# Designing a minibinder against a Bacillota Gfo/Idh/MocA oxidoreductase

A loop aspartate stands out at this site, a negative charge beside a surface rich in aromatic and aliphatic side chains. It belongs to our target, a Gfo/Idh/MocA family oxidoreductase from Bacillota, possibly just one domain of it. Every structure and binding outcome here is computed rather than measured.

Target: MEVIIMNVGFIGAGKVGCSFGKYFQEHKIQVTGFYSKSEDSSLAASNFTSSKQYLNLRELVDENDTIFITTPDGQIQEVWQKIKNYQIKNKLICHCSGAISSDIFSNIQDYGAYGYSVHPMFSISDKYNSYKKLKKSFIT

Starting binder, 78 residues: MTIPEKFLESFLEDLKDDEEARKKLREAFEEILKKVEKEYGGKPLSLAEERAKILKIIMALLEEPIPLFEEYEKKKSQ

Backbone model:
Amino acid sequence: MEVIIMNVGFIGAGKVGCSFGKYFQEHKIQVTGFYSKSEDSSLAASNFTSSKQYLNLRELVDENDTIFITTPDGQIQEVWQKIKNYQIKNKLICHCSGAISSDIFSNIQDYGAYGYSVHPMFSISDKYNSYKKLKKSFIT
Amino acid sequence: MTIPEKFLESFLEDLKDDEEARKKLREAFEEILKKVEKEYGGKPLSLAEERAKILKIIMALLEEPIPLFEEYEKKKSQ
């Protein structure tokens, strides 16, 4: 049986990033930690998920095979422009915008990486919190 | 177990006292697998592509259980 290992790091430490991080962690995906321009936000996210606060963006990218960009839509291209010059071969680079395709990761194939757009039709934080409330009501 | 199977088992545990809901969730999972295999099938995948496939499955599983749990709660409150 072949087992795929996923290590996920988050660029963006707001509600969306925290909700994905907690959801993945509760379901056995390794979440290594969070980077944010706001050190207070990445500290809060790392404490919430019992994961690493990355103070260095390159370190987050180097330690993870899967990079989740959960910054606001207007910042996704800026993040891509920074990390594309890191060692990203064979990495999965994701964003969570329903308004932007993975084509925002311009020339990603030239770097040997793969871009993916995760398109929930609703806010992941709202739906996950609603799910957790329902889950608790089923447990006697 | 694979990552998607671990996700499914977590949701099935939440439905452990309703075999019909568990059956519906397993059927939804099989439909998700069929759709994703059709999208990615027929060729070898890189590790990054395998991880994207996994993410697609687990994101679909995030959306499927909420209707089942909402209907289950309605039955309990009758």
């Amino acid at each position: 049986m072949e087992v795929i290992i996923m290590n996920v790091g988050f660029i963006g430490a707001g509600k969306v990033g925290c909700s994905f991080g907690k959801y993945f962690q509760e379901h056995k995906i390794q979440v290594t930690g969070f980077y944010s321009k706001s050190e207070d936000s990445s500290l809060a996210a790392s404490n919430f998920t019992s994961s690493k606060q990355y103070l260095n963006l390159r370190e987050l990218v180097d330690e993870n095979d899967t990079i989740f960009i959960t910054t606001p839509d207007g910042q996704i291209q800026e993040v891509w422009q920074k990390i594309k010059n890191y060692q990203i071969k064979n990495k999965l680079i994701c964003h969570c915008s329903g308004a932007i395709s993975s084509d925002i990761f311009s020339n990603i194939q030239d770097y040997g990486a793969y871009g993916y757009s995760v398109h929930p039709m609703f806010s992941i934080s709202d739906k996950y919190n609603s799910y957790k409330k329902l889950k608790k009501s089923f447990i006697t | 177990m694979t990552i998607p199977e671990k996700f499914l088992e977590s949701f099935l545990e939440d439905l452990k006292d309703d075999e019909e809901a568990r059956k519906k969730l397993r059927e939804a999972f099989e439909e998700i697998l069929k759709k994703v295999e059709k999208e990615y099938g027929g060729k070898p995948l890189s590790l990054a592509e395998e991880r994207a496939k996994i993410l697609k499955i687990i994101m679909a599983l995030l959306e499927e259980p909420i209707p089942l749990f909402e209907e289950y709660e309605k039955k309990k409150s009758q």

The binder's helix 1 lies along the target's Tyr23, His27 and Lys28. Its helix 3 crosses the strands carrying target Phe68, Leu92 and Tyr116, and places Arg51 against that aspartate, Asp65. Each mutant is made from the best design so far and compared with it.

## Around the target's Tyr23 and Asp65

The F11I and P65Y substitutions are predicted to enhance affinity. Binder Phe11 lies against target Tyr23, His27 and Tyr131, whereas the smaller Ile11 keeps only His27. Binder Tyr65 grazes Tyr23, where proline has no stable partner. These contacts don't readily explain the gain, but both edits carry forward.

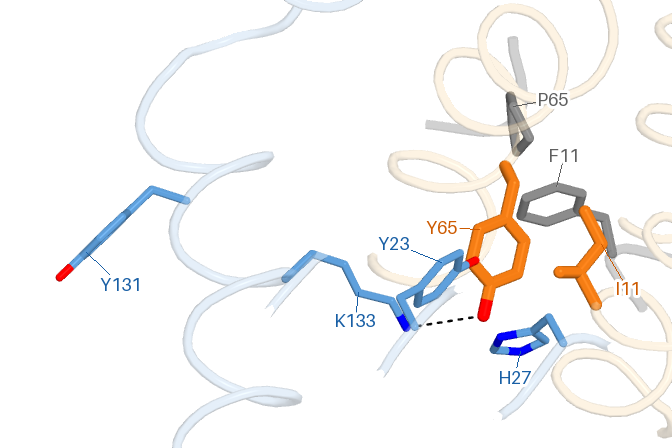
F11I and P65Y near target Tyr23, His27 and Tyr131, with old side chains gray, new ones orange and target residues blue. The close-ups each come from a single predicted structure, whose polar contacts are dashed; the discussion ignores those that don't recur across predictions.

Re: K6G with R51L, the model says much looser binding. No reliable pose emerges. Glycine removes the side chain resting on target Lys28, and leucine cannot reproduce Arg51's salt bridge to Asp65 or its hydrogen bond to the target's Ile5 backbone. Either loss could matter.

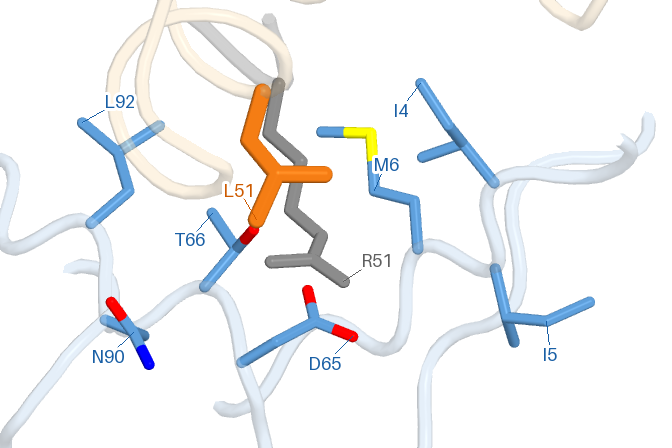
R51L near target Ile5, Met6 and Asp65.

## Helix 3 along the target's strands and Phe20

For E50D with A52T, the computed interface is likely worse. Binder position 50 only brushes target Ile4 either way. Ala52 nestles against target Leu92 and Tyr114, while Thr52 meets Tyr116 instead. A branched side chain may sit poorly here, despite new hydrogen bonds elsewhere.

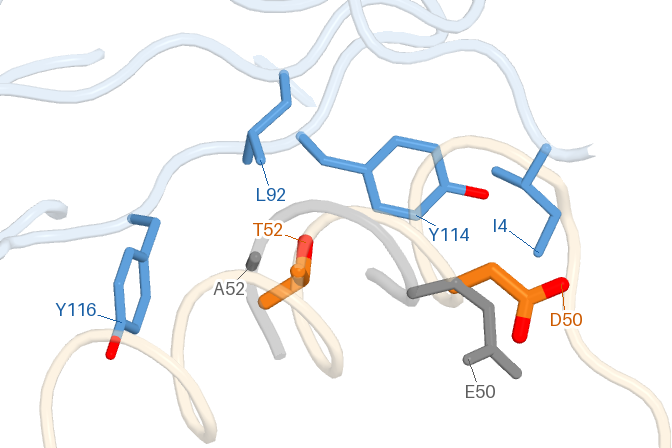
A52T and E50D with target Ile4, Leu92, Tyr114 and Tyr116.

K56H and F69Y together are predicted to be neutral for affinity. Binder His56 leans on target Tyr116 as the lysine does, and Tyr69 finds target Lys133 and Leu134, where Phe69 now has no lasting contact. The extra contact brings no evident benefit, and neither edit is kept.

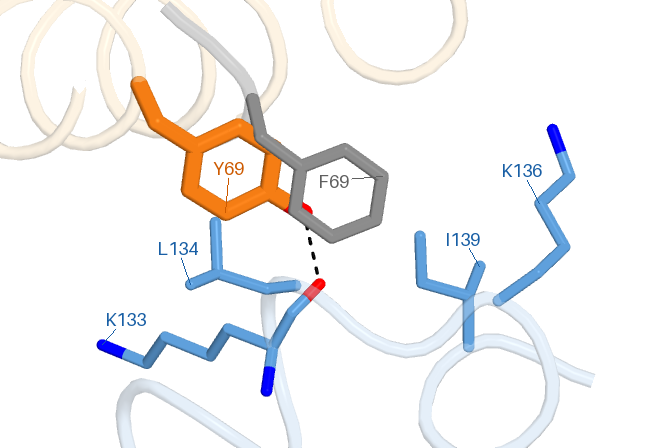
F69Y near target Lys133 and Leu134.

L62M with F69W is expected to bind more tightly. Binder Leu62 rests on target Tyr23, while the longer, flexible methionine reaches target Phe20, a plausible partner for its sulfur-containing chain. Trp69 makes no consistent contact, which points toward Met62 without isolating it. Both edits stay.

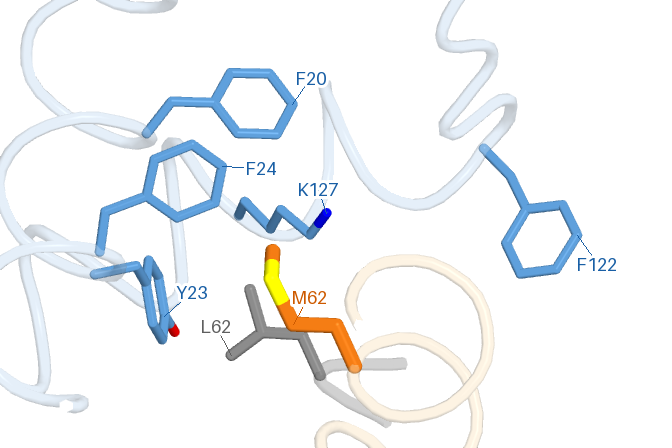
L62M among target Phe20, Tyr23, Phe24 and Phe122.

The modelled interface for A52M with L55F is far worse. Binder Met52 adds target Tyr116 to alanine's partners. Phe55 keeps leucine's contacts with target Met6, Phe68 and Tyr116, trading Leu92 for Thr66, Cys94 and Val118. Meanwhile binder Met59 leaves Phe20, so the added bulk may unseat the helix.

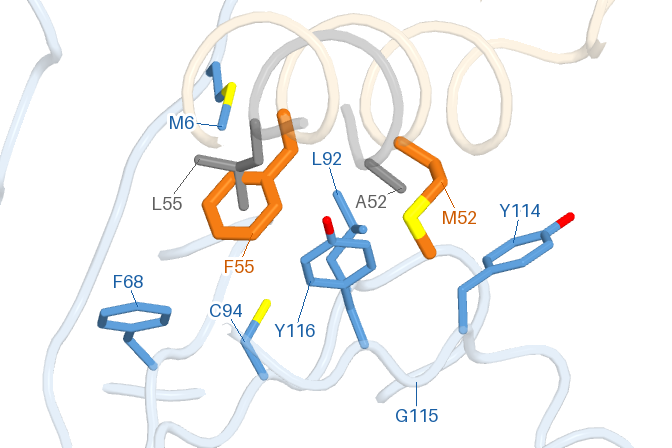
L55F and A52M against target Met6, Phe68, Leu92 and Tyr116.

## The start of helix 3 and the Asp65 loop

The E49Q and R51K substitutions reduce predicted affinity. Binder Gln49 still touches target Tyr114, and Lys51 retains both the Asp65 salt bridge and the Ile5 backbone bond, though binder Ile54 loses target Met6. Arginine's broad, flat guanidinium may fit better, but the charge lost at 49 could also contribute.

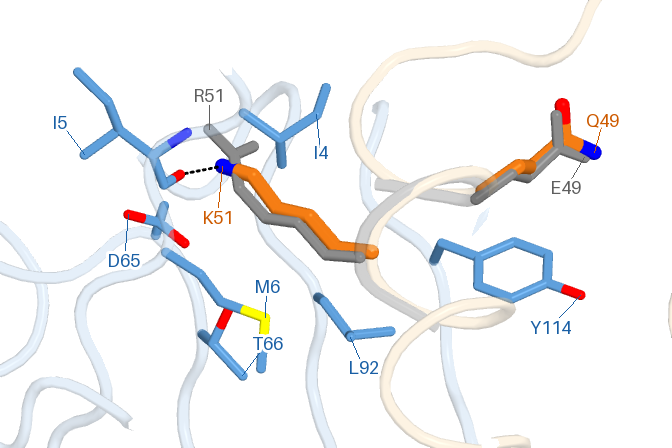
R51K and E49Q with target Ile5, Met6, Asp65 and Tyr114.

With L47M and A48R, the binder is modelled to hold more loosely. Met47 makes fuller contact with target Ile4 than leucine does. Arg48 keeps alanine's partner, target Asn90, and extends to Tyr114, which binder Glu49 stops touching. The long arginine may simply displace its neighbor.

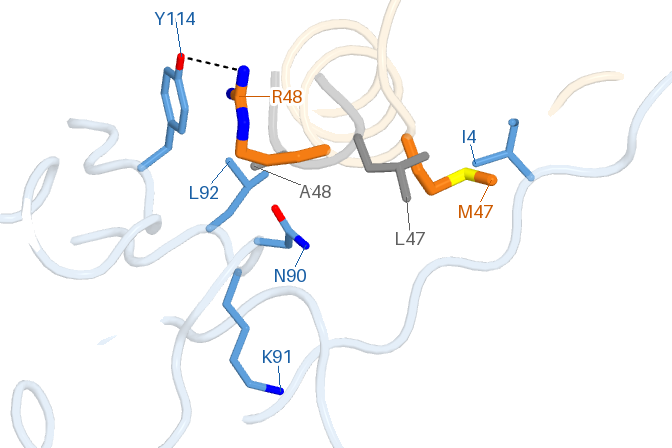
A48R and L47M near target Ile4, Asn90 and Tyr114.

For R51L with I58N, the computed interface is much poorer. The binder finds no dependable pose. Leucine again strips out Arg51's polar bonds, while asparagine puts an amide where Ile58 makes hydrophobic contact with target Ile29. Both changes could plausibly hurt.

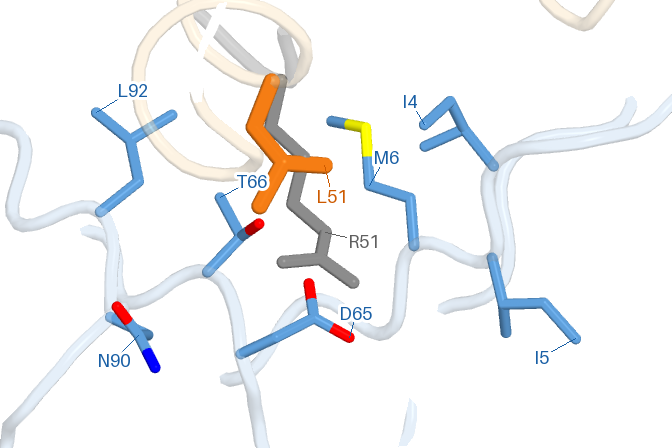
R51L laid onto the earlier design's pose, near target Ile5, Met6 and Asp65.

R51Y and E63Y are predicted to cut affinity sharply. Here too the placement is unreliable. Binder Glu63 only skims target His119 and Pro120, so suspicion falls mainly on Tyr51, a rigid ring with no positive charge to offer Asp65.

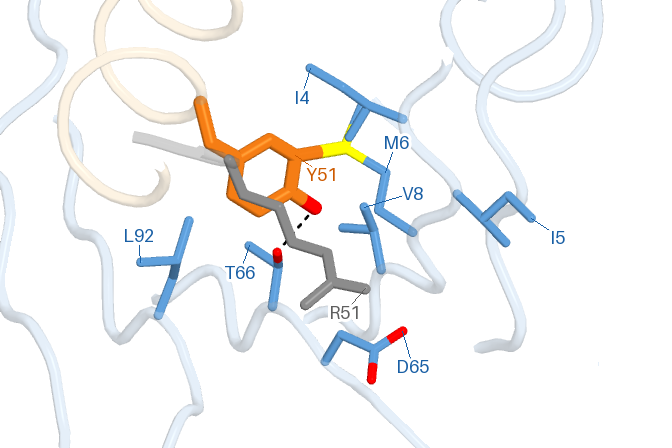
R51Y near target Ile5, Met6 and Asp65.

## The His27 edge and the Phe68 patch

Re: S10E with K56V, expect far looser binding. Binder Ser10 hydrogen-bonds to the target's Glu26 backbone and touches His27 and Lys28, but glutamate keeps only Lys28. Val56 still meets target Tyr116. The pose shifts and binder Asp14 loses its bond to His27, perhaps because a larger acidic residue fits badly beside Glu26.

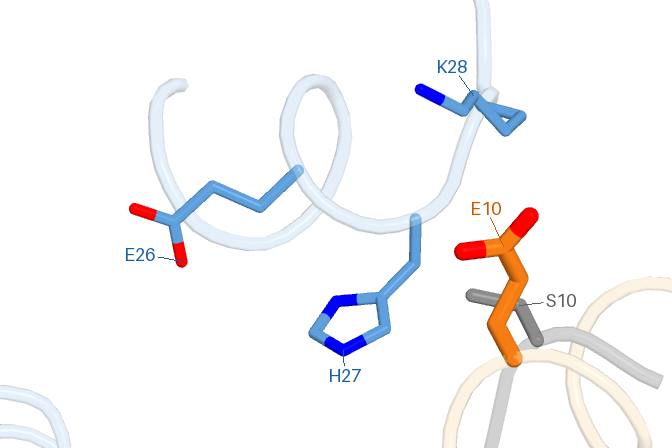
S10E beside target Glu26, His27 and Lys28.

The computed interface for I11N with W69I is likely about equal. Binder Asn11 keeps isoleucine's contact with target His27 and adds a hydrogen bond to Tyr23. Ile69 just grazes target Ser137, where tryptophan has no regular partner. The new bond may only repay the cost of desolvating an amide, and neither edit is retained.

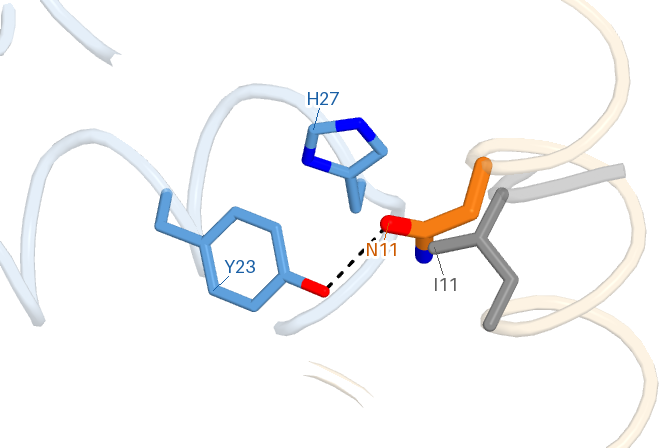
I11N with target Tyr23 and His27.

The L55F and E70Q substitutions lower predicted affinity. Binder position 70 stays clear of the target either way, making Phe55 the likelier cause. It gains target Phe24, Cys94 and Val118 while losing Met6. Both Phe55 mutants fare worse, suggesting that leucine's shape suits this hydrophobic patch better.

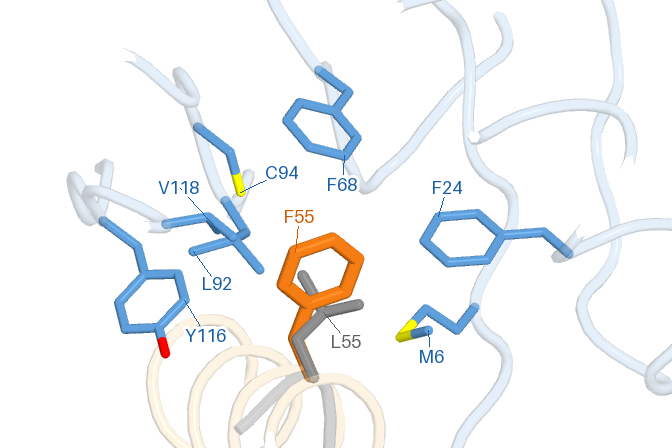
L55F among target Met6, Phe24, Phe68, Cys94 and Val118.

## Polar bonds at Asp65

E27K with R51N is expected to bind more loosely. Binder position 27, on helix 2, has no stable target contact before or after. Asn51 touches target Met6 and hydrogen-bonds to Asp65, but lacks the salt bridge and the Ile5 bond. A short, neutral amide seems only a partial substitute.

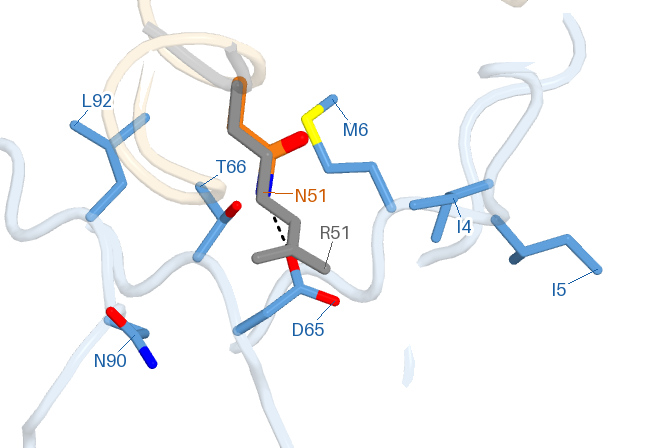
R51N near target Ile5, Met6 and Asp65.

For I11L with R51M, the modelled interface is far worse. Binder Leu11 touches target His27 just as isoleucine does. Met51 lies against target Asp65 and Leu92 with neither of arginine's polar bonds, so length alone appears insufficient.

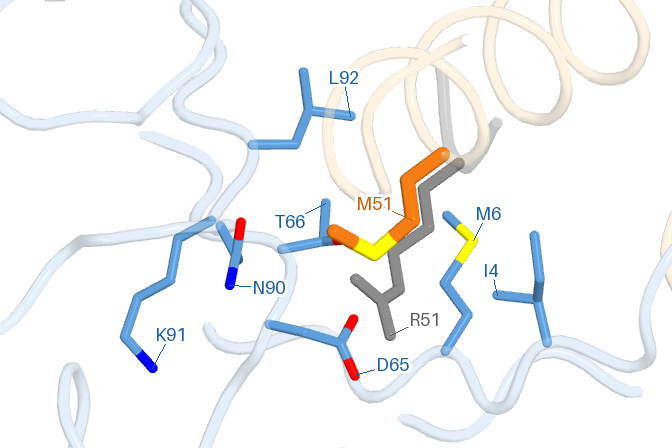
R51M near target Met6, Asp65 and Leu92.

## The Tyr23 face and the Asn90 rim

The M62F and E73K substitutions weaken predicted affinity. Binder Phe62 gives up methionine's contact with target Phe20 for Tyr23, Ser123, Ile124 and Lys127. Lys73 only brushes target Ser130, where glutamate has no lasting partner. The rigid ring may be unable to follow methionine's path toward Phe20.

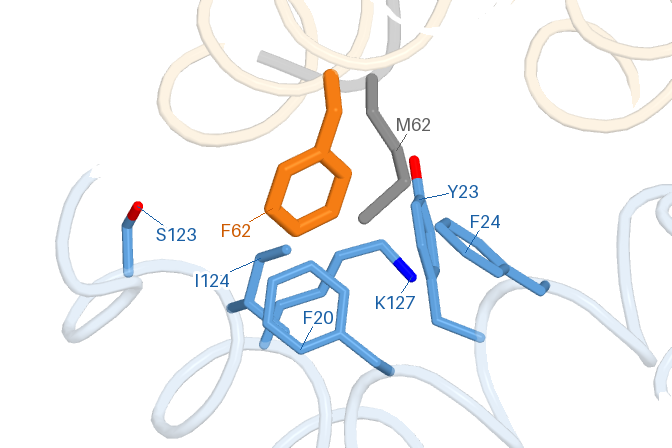
M62F among target Phe20, Tyr23, Ile124 and Lys127.

Re: F7Q with W69K, the model says much tighter binding. Binder Phe7 rests on target His27 and Ile29, while Gln7 keeps Ile29 and hydrogen-bonds to Tyr23. Binder Ser10 replaces Asp14 in bonding to His27. Position 69 remains without a stable partner, so the glutamine is the more visible explanation, though removing an apparently idle tryptophan may help too. Both edits carry forward.

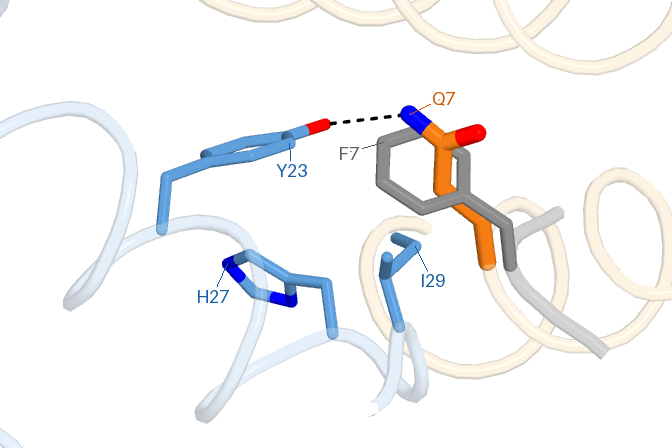
F7Q with target Tyr23, His27 and Ile29.

The computed interface for A48P with Y65R is much worse. Binder Pro48 adds target Leu92 and Tyr114 to alanine's Asn90 contact. Binder Arg65 stays on Tyr23 and forms a salt bridge with target Glu26. However, the pose changes, so these additions may reflect a poorer overall fit. Neither edit can be singled out.

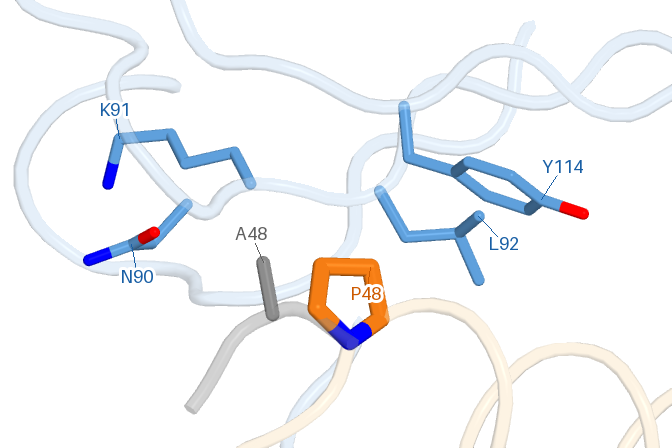
A48P near target Asn90, Leu92 and Tyr114.

## What this target wants from a binder

The best design overall carries F7Q, F11I, L62M, P65Y and F69K. It is predicted to bind far better than the starting design, with a confidently modelled interface.

Final binder: MTIPEKQLESILEDLKDDEEARKKLREAFEEILKKVEKEYGGKPLSLAEERAKILKIIMALMEEYIPLKEEYEKKKSQ

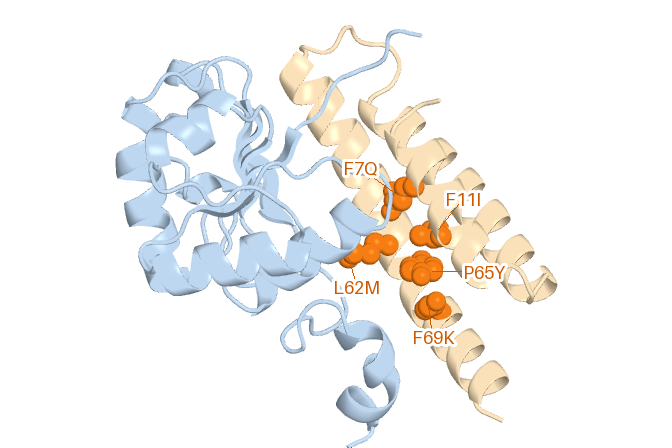
The final complex, with the target pale blue, the binder pale orange and side chains that differ from the start as orange spheres.

Edits come in pairs, so preferences at single positions are inferences. The predictions most consistently favor arginine at binder position 51, bonding to target Asp65 and the Ile5 backbone. Mutants with lysine or asparagine there fare worse, and those with leucine, methionine or tyrosine far worse.

Along the rest of helix 3, the predictions favor small alanines at 48 and 52, leucine at 55 against target Phe68, Leu92 and Tyr116, and flexible methionine at 62 toward Phe20. Binder Ile54, Ile58 and Met59 complete the hydrophobic face, with Tyr65 resting on Tyr23. On helix 1, they favor small polar side chains over a bulky acid at 10, where serine bonds to the target's Glu26 backbone and His27, and glutamine at 7, bonding to Tyr23. Position 11 accepts isoleucine or asparagine, and position 69 appears tolerant.

The things to avoid are uncharged residues at 51, extra bulk at 48, 52 and 55, and a phenyl ring at 62. Several such mutants touch more of the target and are still predicted to bind less well.